Designing a minibinder for a ROXA-like winged helix domain

How can a small helical protein grip a surface where oily and charged side chains lie side by side? This site, on a ROXA-like winged helix domain-containing protein from Gammaproteobacteria, mixes methionines, leucines and aromatic rings with glutamates and basic residues. A binder has to cover the nonpolar parts without stranding polar groups away from water.

Target sequence: MPIMCCNVIQLGGNYYSDPDVPPRAHPADVLPQEMDKLREMMLELINQPEHFKQWFGEFISQSRHELDIAPPEPPYQPDEIYDALKQGDVLVRLGGLRVLRIGDDVYANGEKIDSPHRPALDALASNIALTAENFGDALEDPSFLAMLAALVNSGYWFFEG

Starting binder, 63 residues: MRNFTKEERKMLGALLYLYESGELEEAMAKDGFTLDDFVELVRKHFPNIDYKVIEEYYYRIFN

Modelled complex:
């Protein structure tokens, strides 16, 4: 730490009465330097539009309430996801899960959901309950099945049937 | 241009929340505001943020 802690950085614990440190102009003015640093960090983020979009999607999609998450035991394998959907099981979004679509991106509870299968992603974002028909030929892509398995194994979606 | 990691974006979101709720200012107004105090405050609401990122941002803001 090349800089020493100054009395300003110890505002929550110590206040110097050292003559070299000016007194506060107002008792409620406790964090001006720290607020400036936070503001500069947020401006740096805002000035990078793609990073701001990622941050916004992640931040806004986070649930403010405890989710009733019950991950399956044992976890689903991707082929089990395929089989469940093909036999007519319904995939249901966990109640209270926030899912947002921002442009082409989809976010759920602070996590970006990424896939080249745009219509299948749109279906995940738009529907509380989904069947194999909603996903179409995306179900023939092993990577898409792996993504669905991860969502189910996180407890964010579950099979109702 | 700076790349923001997912953990840094989580941390910036946590700071915004703690600032808007008034909890950050309230905590900093007490005697002593150490790294351990900051970690505890952040993890009270955001338990999954990596310690290394919390530590980095503590020093960027407070030291």
């Amino acid at each position: 730490m090349p800089i020493m802690c100054c009395n300003v950085i110890q505002l929550g614990g110590n206040y110097y009465s050292d003559p070299d440190v000016p007194p506060r102009a107002h008792p409620a003015d406790v964090l001006p330097q720290e607020m400036d640093k936070l503001r500069e960090m947020m401006l740096e983020l805002i000035n990078q539009p793609e990073h701001f979009k990622q941050w916004f999607g992640e931040f806004i999609s986070q649930s403010r309430h405890e989710l009733d998450i019950a991950p399956p035991e044992p976890p689903y394998q991707p082929d089990e996801i395929y089989d469940a959907l093909k036999q007519g099981d319904v995939l249901v979004r966990l109640g209270g899960l926030r899912v947002l679509r921002i442009g082409d991106d989809v976010y759920a509870n602070g996590e970006k959901i990424d896939s080249p299968h745009r219509p299948a992603l749109d279906a995940l974002a738009s529907n509380i309950a989904l069947t194999a028909e909603n996903f179409g030929d995306a179900l023939e892509d092993p990577s898409f099945l792996a993504m669905l398995a991860a969502l189910v194994n996180s407890g964010y979606w579950f099979f109702e049937g | 241009m700076r790349n923001f990691t997912k953990e840094e974006r989580k941390m910036l979101g946590a700071l915004l929340y703690l600032y808007e709720s008034g909890e950050l200012e309230e905590a900093m107004a007490k005697d002593g505001f150490t790294l351990d105090d900051f970690v505890e405050l952040v993890r009270k609401h955001f338990p999954n943020i990596d310690y290394k990122v919390i530590e980095e941002y503590y020093y960027r803001i407070f030291n």

All structures here are computer models, and every effect on binding is predicted from them rather than measured. Each variant makes one swap in the binder and is compared with the baseline, the best design up to that point.

Variant 1. What does L16N do in the binder's first helix? Prediction: The swap is expected to reduce affinity. L16 lies against target W55, whereas the asparagine variant cannot be placed reliably on the target. A short polar amide is probably a poor substitute for leucine beside a tryptophan ring.

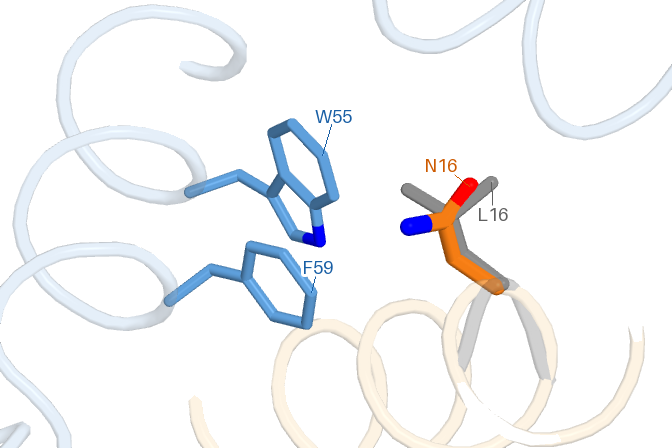
L16N laid onto the earlier design's pose near target W55 and F59, with the old side chain gray, the new one orange and target residues blue. Throughout, dashed lines are the polar contacts of just the one model drawn; only those that persist from model to model count as bonds in the text.

Variant 2. How does A29E, in the second helix, affect binding? Prediction: This variant is predicted to bind worse. A29 has no consistent partner on the target, and with glutamate the binding arrangement is uncertain. The contacts do not explain the loss.

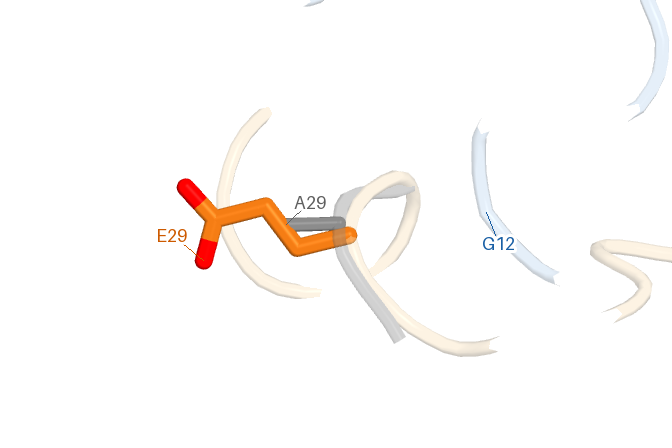
A29E laid onto the earlier design's pose, with target G12.

Variant 3. What follows from N3V in the N-terminal loop? Prediction: The swap is predicted to be neutral. N3 rests against target H51. The valine variant has no dependable pose, so whether it keeps that contact is unknown. The starting design stays as the baseline.

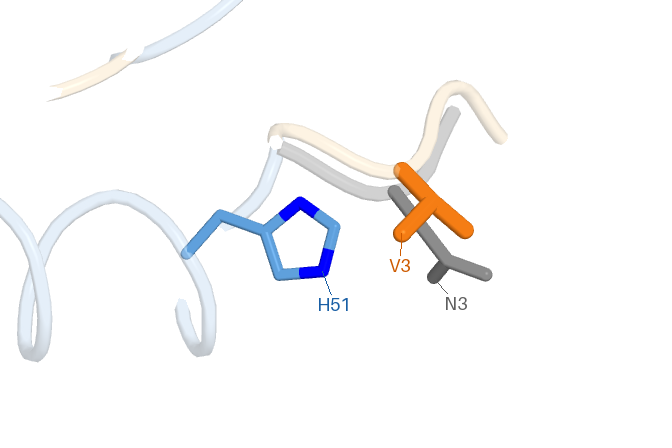
N3V beside target H51.

Variant 4. How does the first helix respond to R9Y? Prediction: The change is predicted to be deleterious. R9 lies along target Q54, W55 and E58, forms a salt bridge with E58 and makes a backbone hydrogen bond with W55. The tyrosine variant's placement is unresolved. Tyrosine has neither arginine's charge nor its flexibility, and either could account for the result.

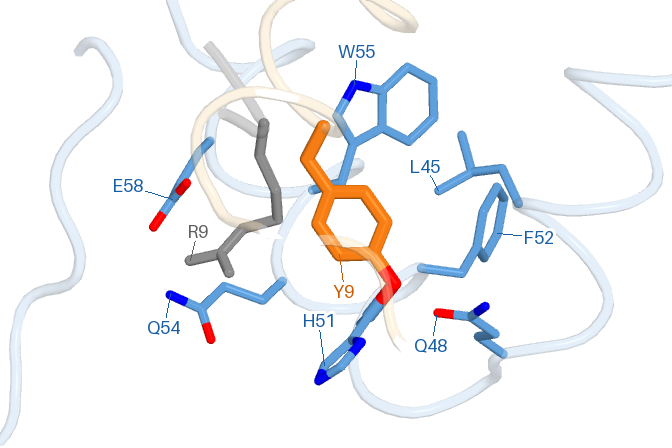
R9Y among target residues including Q54, W55 and E58.

Variant 5. What is the effect of F4N in the N-terminal loop? Prediction: The variant is expected to be a weaker binder. F4 nestles against target E44, L45 and H51, with a backbone hydrogen bond to H51. With asparagine, no clear pose emerges. The ring's broad surface may be what holds this loop against the target.

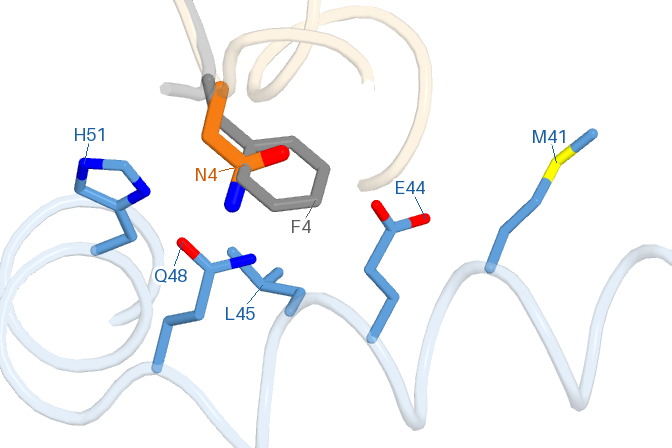
F4N laid onto the earlier design's pose, near target E44, L45 and H51.

Variant 6. What happens with L12E in the first helix? Prediction: Affinity is expected to fall. L12 sits against target M41 and M42, and the glutamate variant has no trustworthy position. Methionines cannot replace the water that a carboxylate gives up on burial, which probably makes the charge costly.

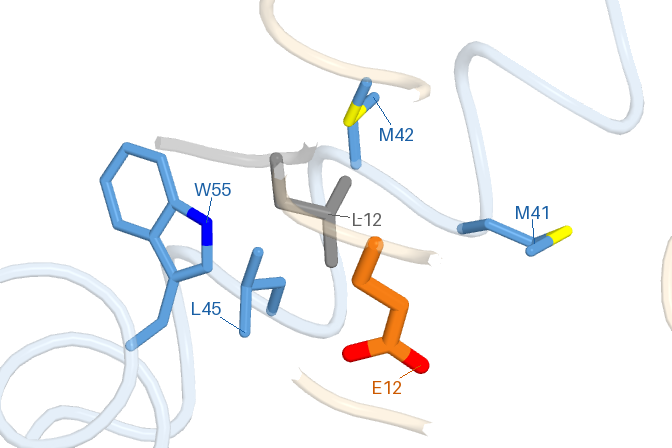
L12E near target M41, M42, L45 and W55.

Variant 7. How does Y57I, in the fourth helix, compare? Prediction: It is predicted to bind worse. Y57 leans on target M41, while the isoleucine variant's pose is in doubt. Aromatic rings pair well with methionine sulfur, and a shorter, branched side chain may be unable to reproduce that fit.

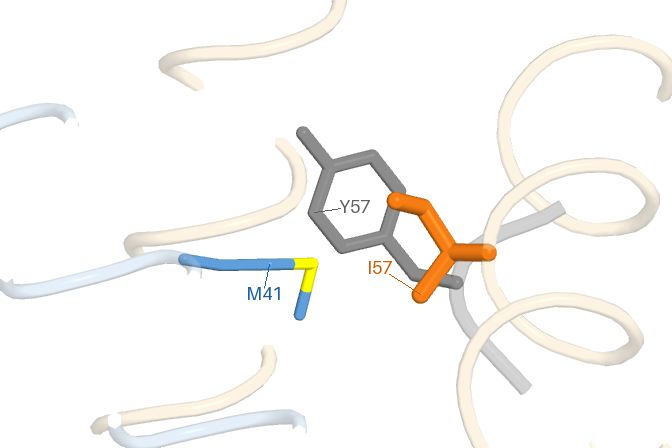
Y57I beside target M41.

Variant 8. What does Y17R bring to the first helix? Prediction: The swap is expected to enhance affinity greatly. Y17 only grazes target R64. R17 lies against target F59 and R64 and donates a hydrogen bond to the F59 backbone. The binder also shifts, and its Y19 loses touch with target L38. The new contacts seem to outweigh both that loss and the nearness of R64's positive charge, though the repositioning may contribute too. Y17R joins the baseline.

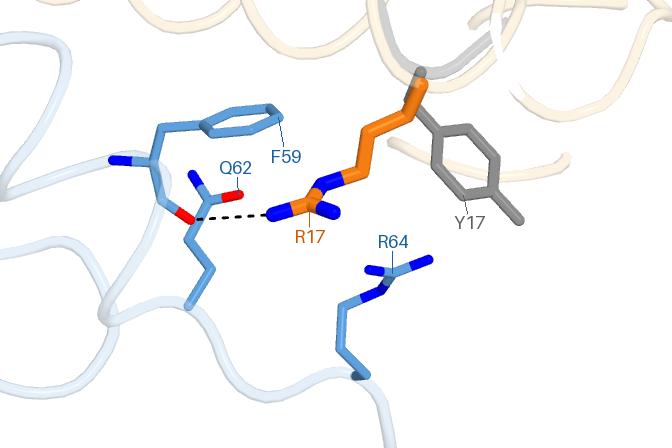
Y17R with target F59, Q62 and R64.

Variant 9. With R17 in place, what does F4V do? Prediction: The swap is predicted to be strongly deleterious. In this baseline F4 touches target Q48 as well as E44, L45 and H51. The valine variant finds no convincing pose. Valine is nonpolar but small, which suggests that oiliness alone cannot replace the ring's size and shape.

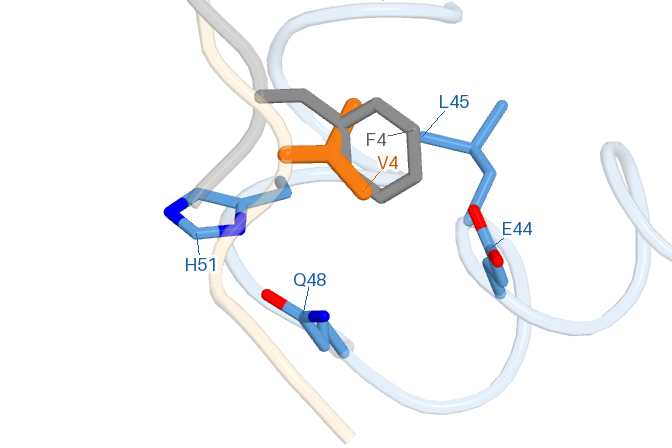
F4V near target E44, L45, Q48 and H51.

Variant 10. How does R60F fare in the fourth helix? Prediction: The variant is expected to be a much weaker binder. R60 lies against target M41 and forms a salt bridge with target E44. With phenylalanine, the model cannot settle on an arrangement. A ring might suit the methionine, but it has no charge to offer E44, a likely reason for the drop.

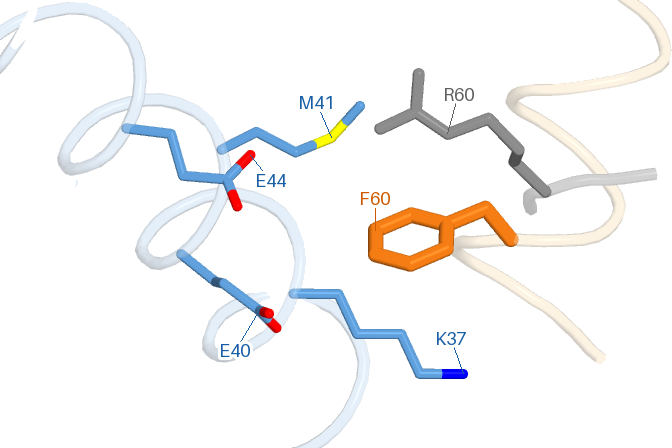
R60F with target K37, E40, M41 and E44.

Variant 11. What comes of I61L, also in the fourth helix? Prediction: The swap is predicted to be beneficial. I61 touches target E34 and M41, whereas L61 touches only M41 in a shifted pose. These contacts do not explain the gain. Leucine branches farther from the backbone and generally suits a helix better, which may help the binder seat itself. I61L is carried forward alongside Y17R.

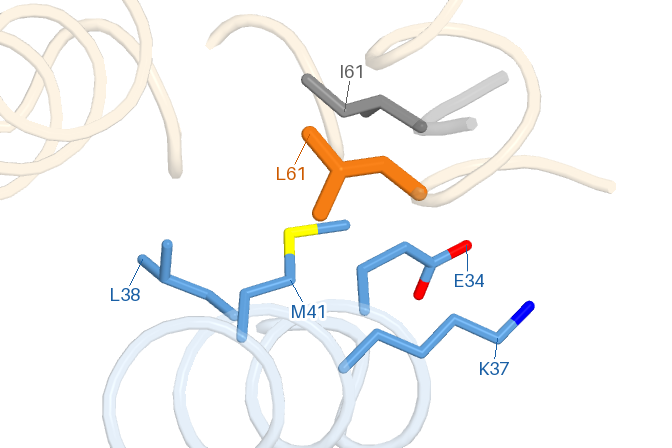
I61L with target E34, K37, L38 and M41.

Variant 12. What does F4Q mean for the N-terminal loop? Prediction: This variant is predicted to bind far worse. F4 still lies against target E44, L45, Q48 and H51, and the glutamine variant has no reliable placement. Glutamine reaches farther than asparagine, but its polar tip probably cannot cover L45 as a ring does.

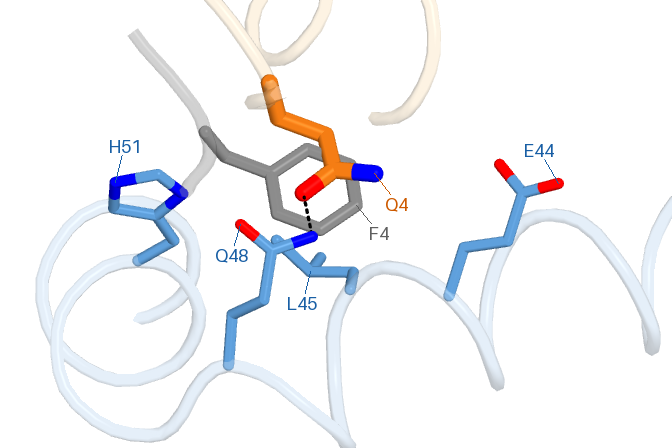
F4Q near target E44, L45, Q48 and H51.

Variant 13. What is the outcome of R60H in the fourth helix? Prediction: The swap is expected to reduce affinity. H60 keeps the contact with target M41 and makes a backbone hydrogen bond with target K37, but the salt bridge to E44 is gone. As the binder moves, its M1 meets target Q48 and its R9 hydrogen bonds to target Q54, while its L12 leaves target L45. Histidine is short and usually uncharged, so this result and R60F both point toward the value of pairing with E44.

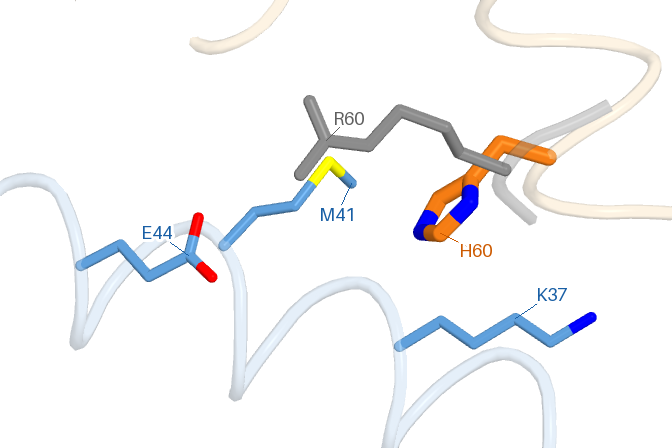
R60H with target K37, M41 and E44.

Variant 14. How does F4K change the loop's interaction with the target? Prediction: The change is predicted to be severely deleterious. F4's contacts with target E44, L45, Q48 and H51 give way to an ill-defined pose. Lysine could in principle pair with E44, but like asparagine, valine and glutamine it lacks the broad, flat face that this spot appears to favor.

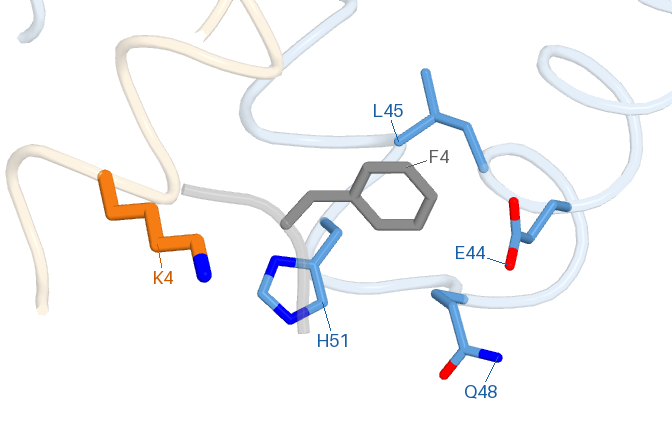
F4K laid onto the earlier design's pose, near target E44, L45, Q48 and H51.

Variant 15. What results from L16M in the first helix? Prediction: The variant is expected to be a stronger binder. In this baseline L16 touches target M42, W55 and F59, and M16 keeps the same partners. The pose adjusts, and binder M28 gains contact with target M35. Methionine stays nonpolar, unlike the asparagine tried here, and its flexible, sulfur-bearing chain may fit the rings more closely than leucine. L16M enters the baseline.

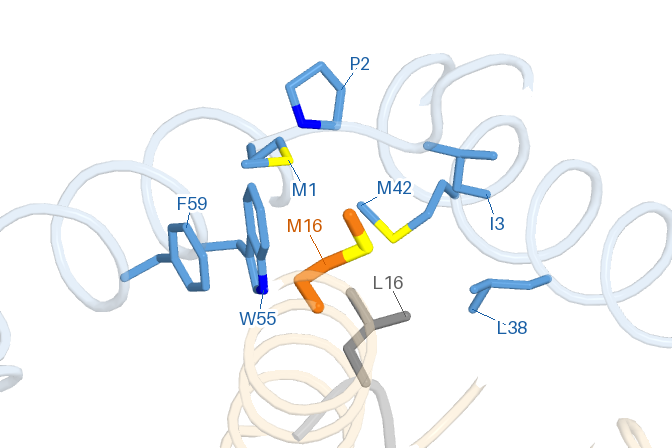
L16M among target residues including M42, W55 and F59.

Variant 16. What about Y19L, a turn farther along that helix? Prediction: Binding is predicted to be about the same. Both Y19 and L19 rest on target M35, so this contact seems to need neither the ring nor its hydroxyl. The baseline keeps Y19.

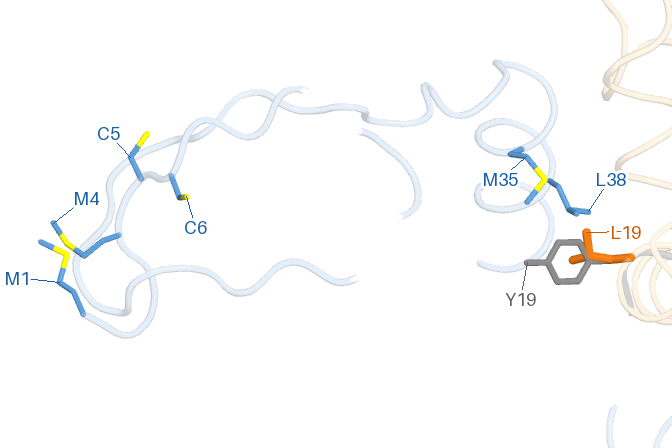
Y19L among target residues including M35 and L38.

Variant 17. How does F62Q play out at the end of the fourth helix? Prediction: The swap is predicted to be neutral. Binder F62 touches target E34, while the glutamine holds no lasting contact. Binder M28 also loses target M35, and binder L61 loses target E34, which it touches in this baseline. These contacts appear to contribute little here. F62 is retained.

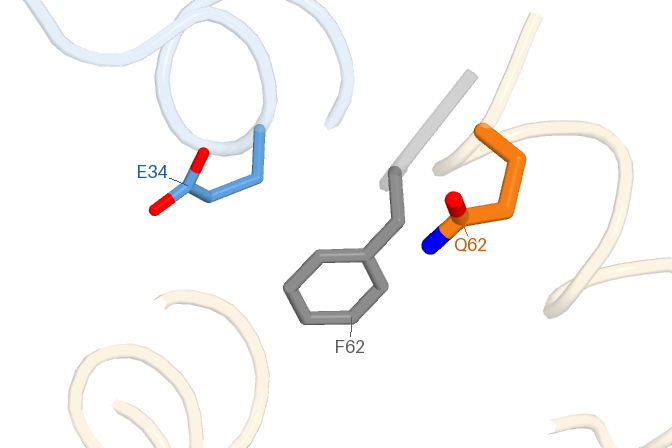
F62Q beside target E34.

Variant 18. What does E25A do in the second helix? Prediction: The variant is predicted to bind worse. Neither E25 nor A25 contacts the target consistently in this pose. Elsewhere, binder M28 loses target M35, and binder L61 loses target E34 and L38. The effect may be indirect, but F62Q sheds some of the same contacts without penalty, so the cause is unclear. E25 stays.

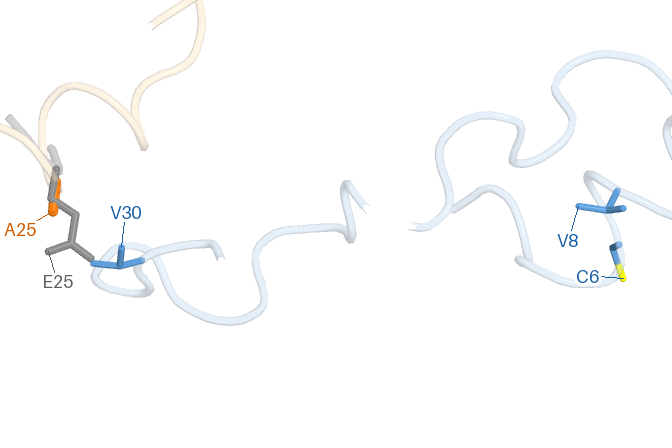
E25A with target C6, V8 and V30.

The best design overall combines Y17R, I61L and L16M. It is predicted to bind far better than the starting design, and its interface is modelled with confidence.

Final binder: MRNFTKEERKMLGALMRLYESGELEEAMAKDGFTLDDFVELVRKHFPNIDYKVIEEYYYRLFN

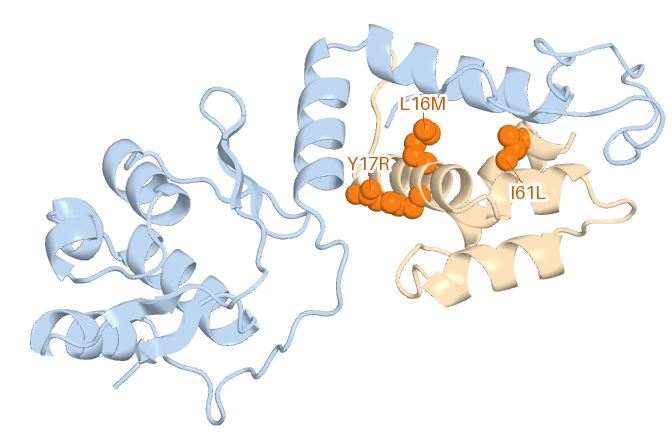
The whole final complex, with the target pale blue, the binder pale orange and the side chains that differ from the start as orange spheres.

What does this target want from a binder? The predictions favor nonpolar cover for the patch formed by target L38, M41, M42, L45, W55 and F59. On the binder, that means leucine at 12, methionine at 16, tyrosine at 57 and leucine at 61, which in the final model reaches target E34, K37, L38 and M41. Binder position 4 favors phenylalanine against target E44, L45, Q48 and H51 over every replacement tried, though no other aromatic residue is tested.

Around that patch, the predictions favor arginines that both pack and make polar contacts: binder R9 with target E58, R60 with target E44, and R17 with the backbone of target F59. Binder positions 3, 19 and 62 tolerate the swaps tried, whereas A29 and E25 are best kept despite lacking steady contacts. The changes to avoid, as modelled, are polar or charged side chains in the nonpolar patch, removal of the rings at 4 and 57, and loss of the arginines that pair with the target's glutamates.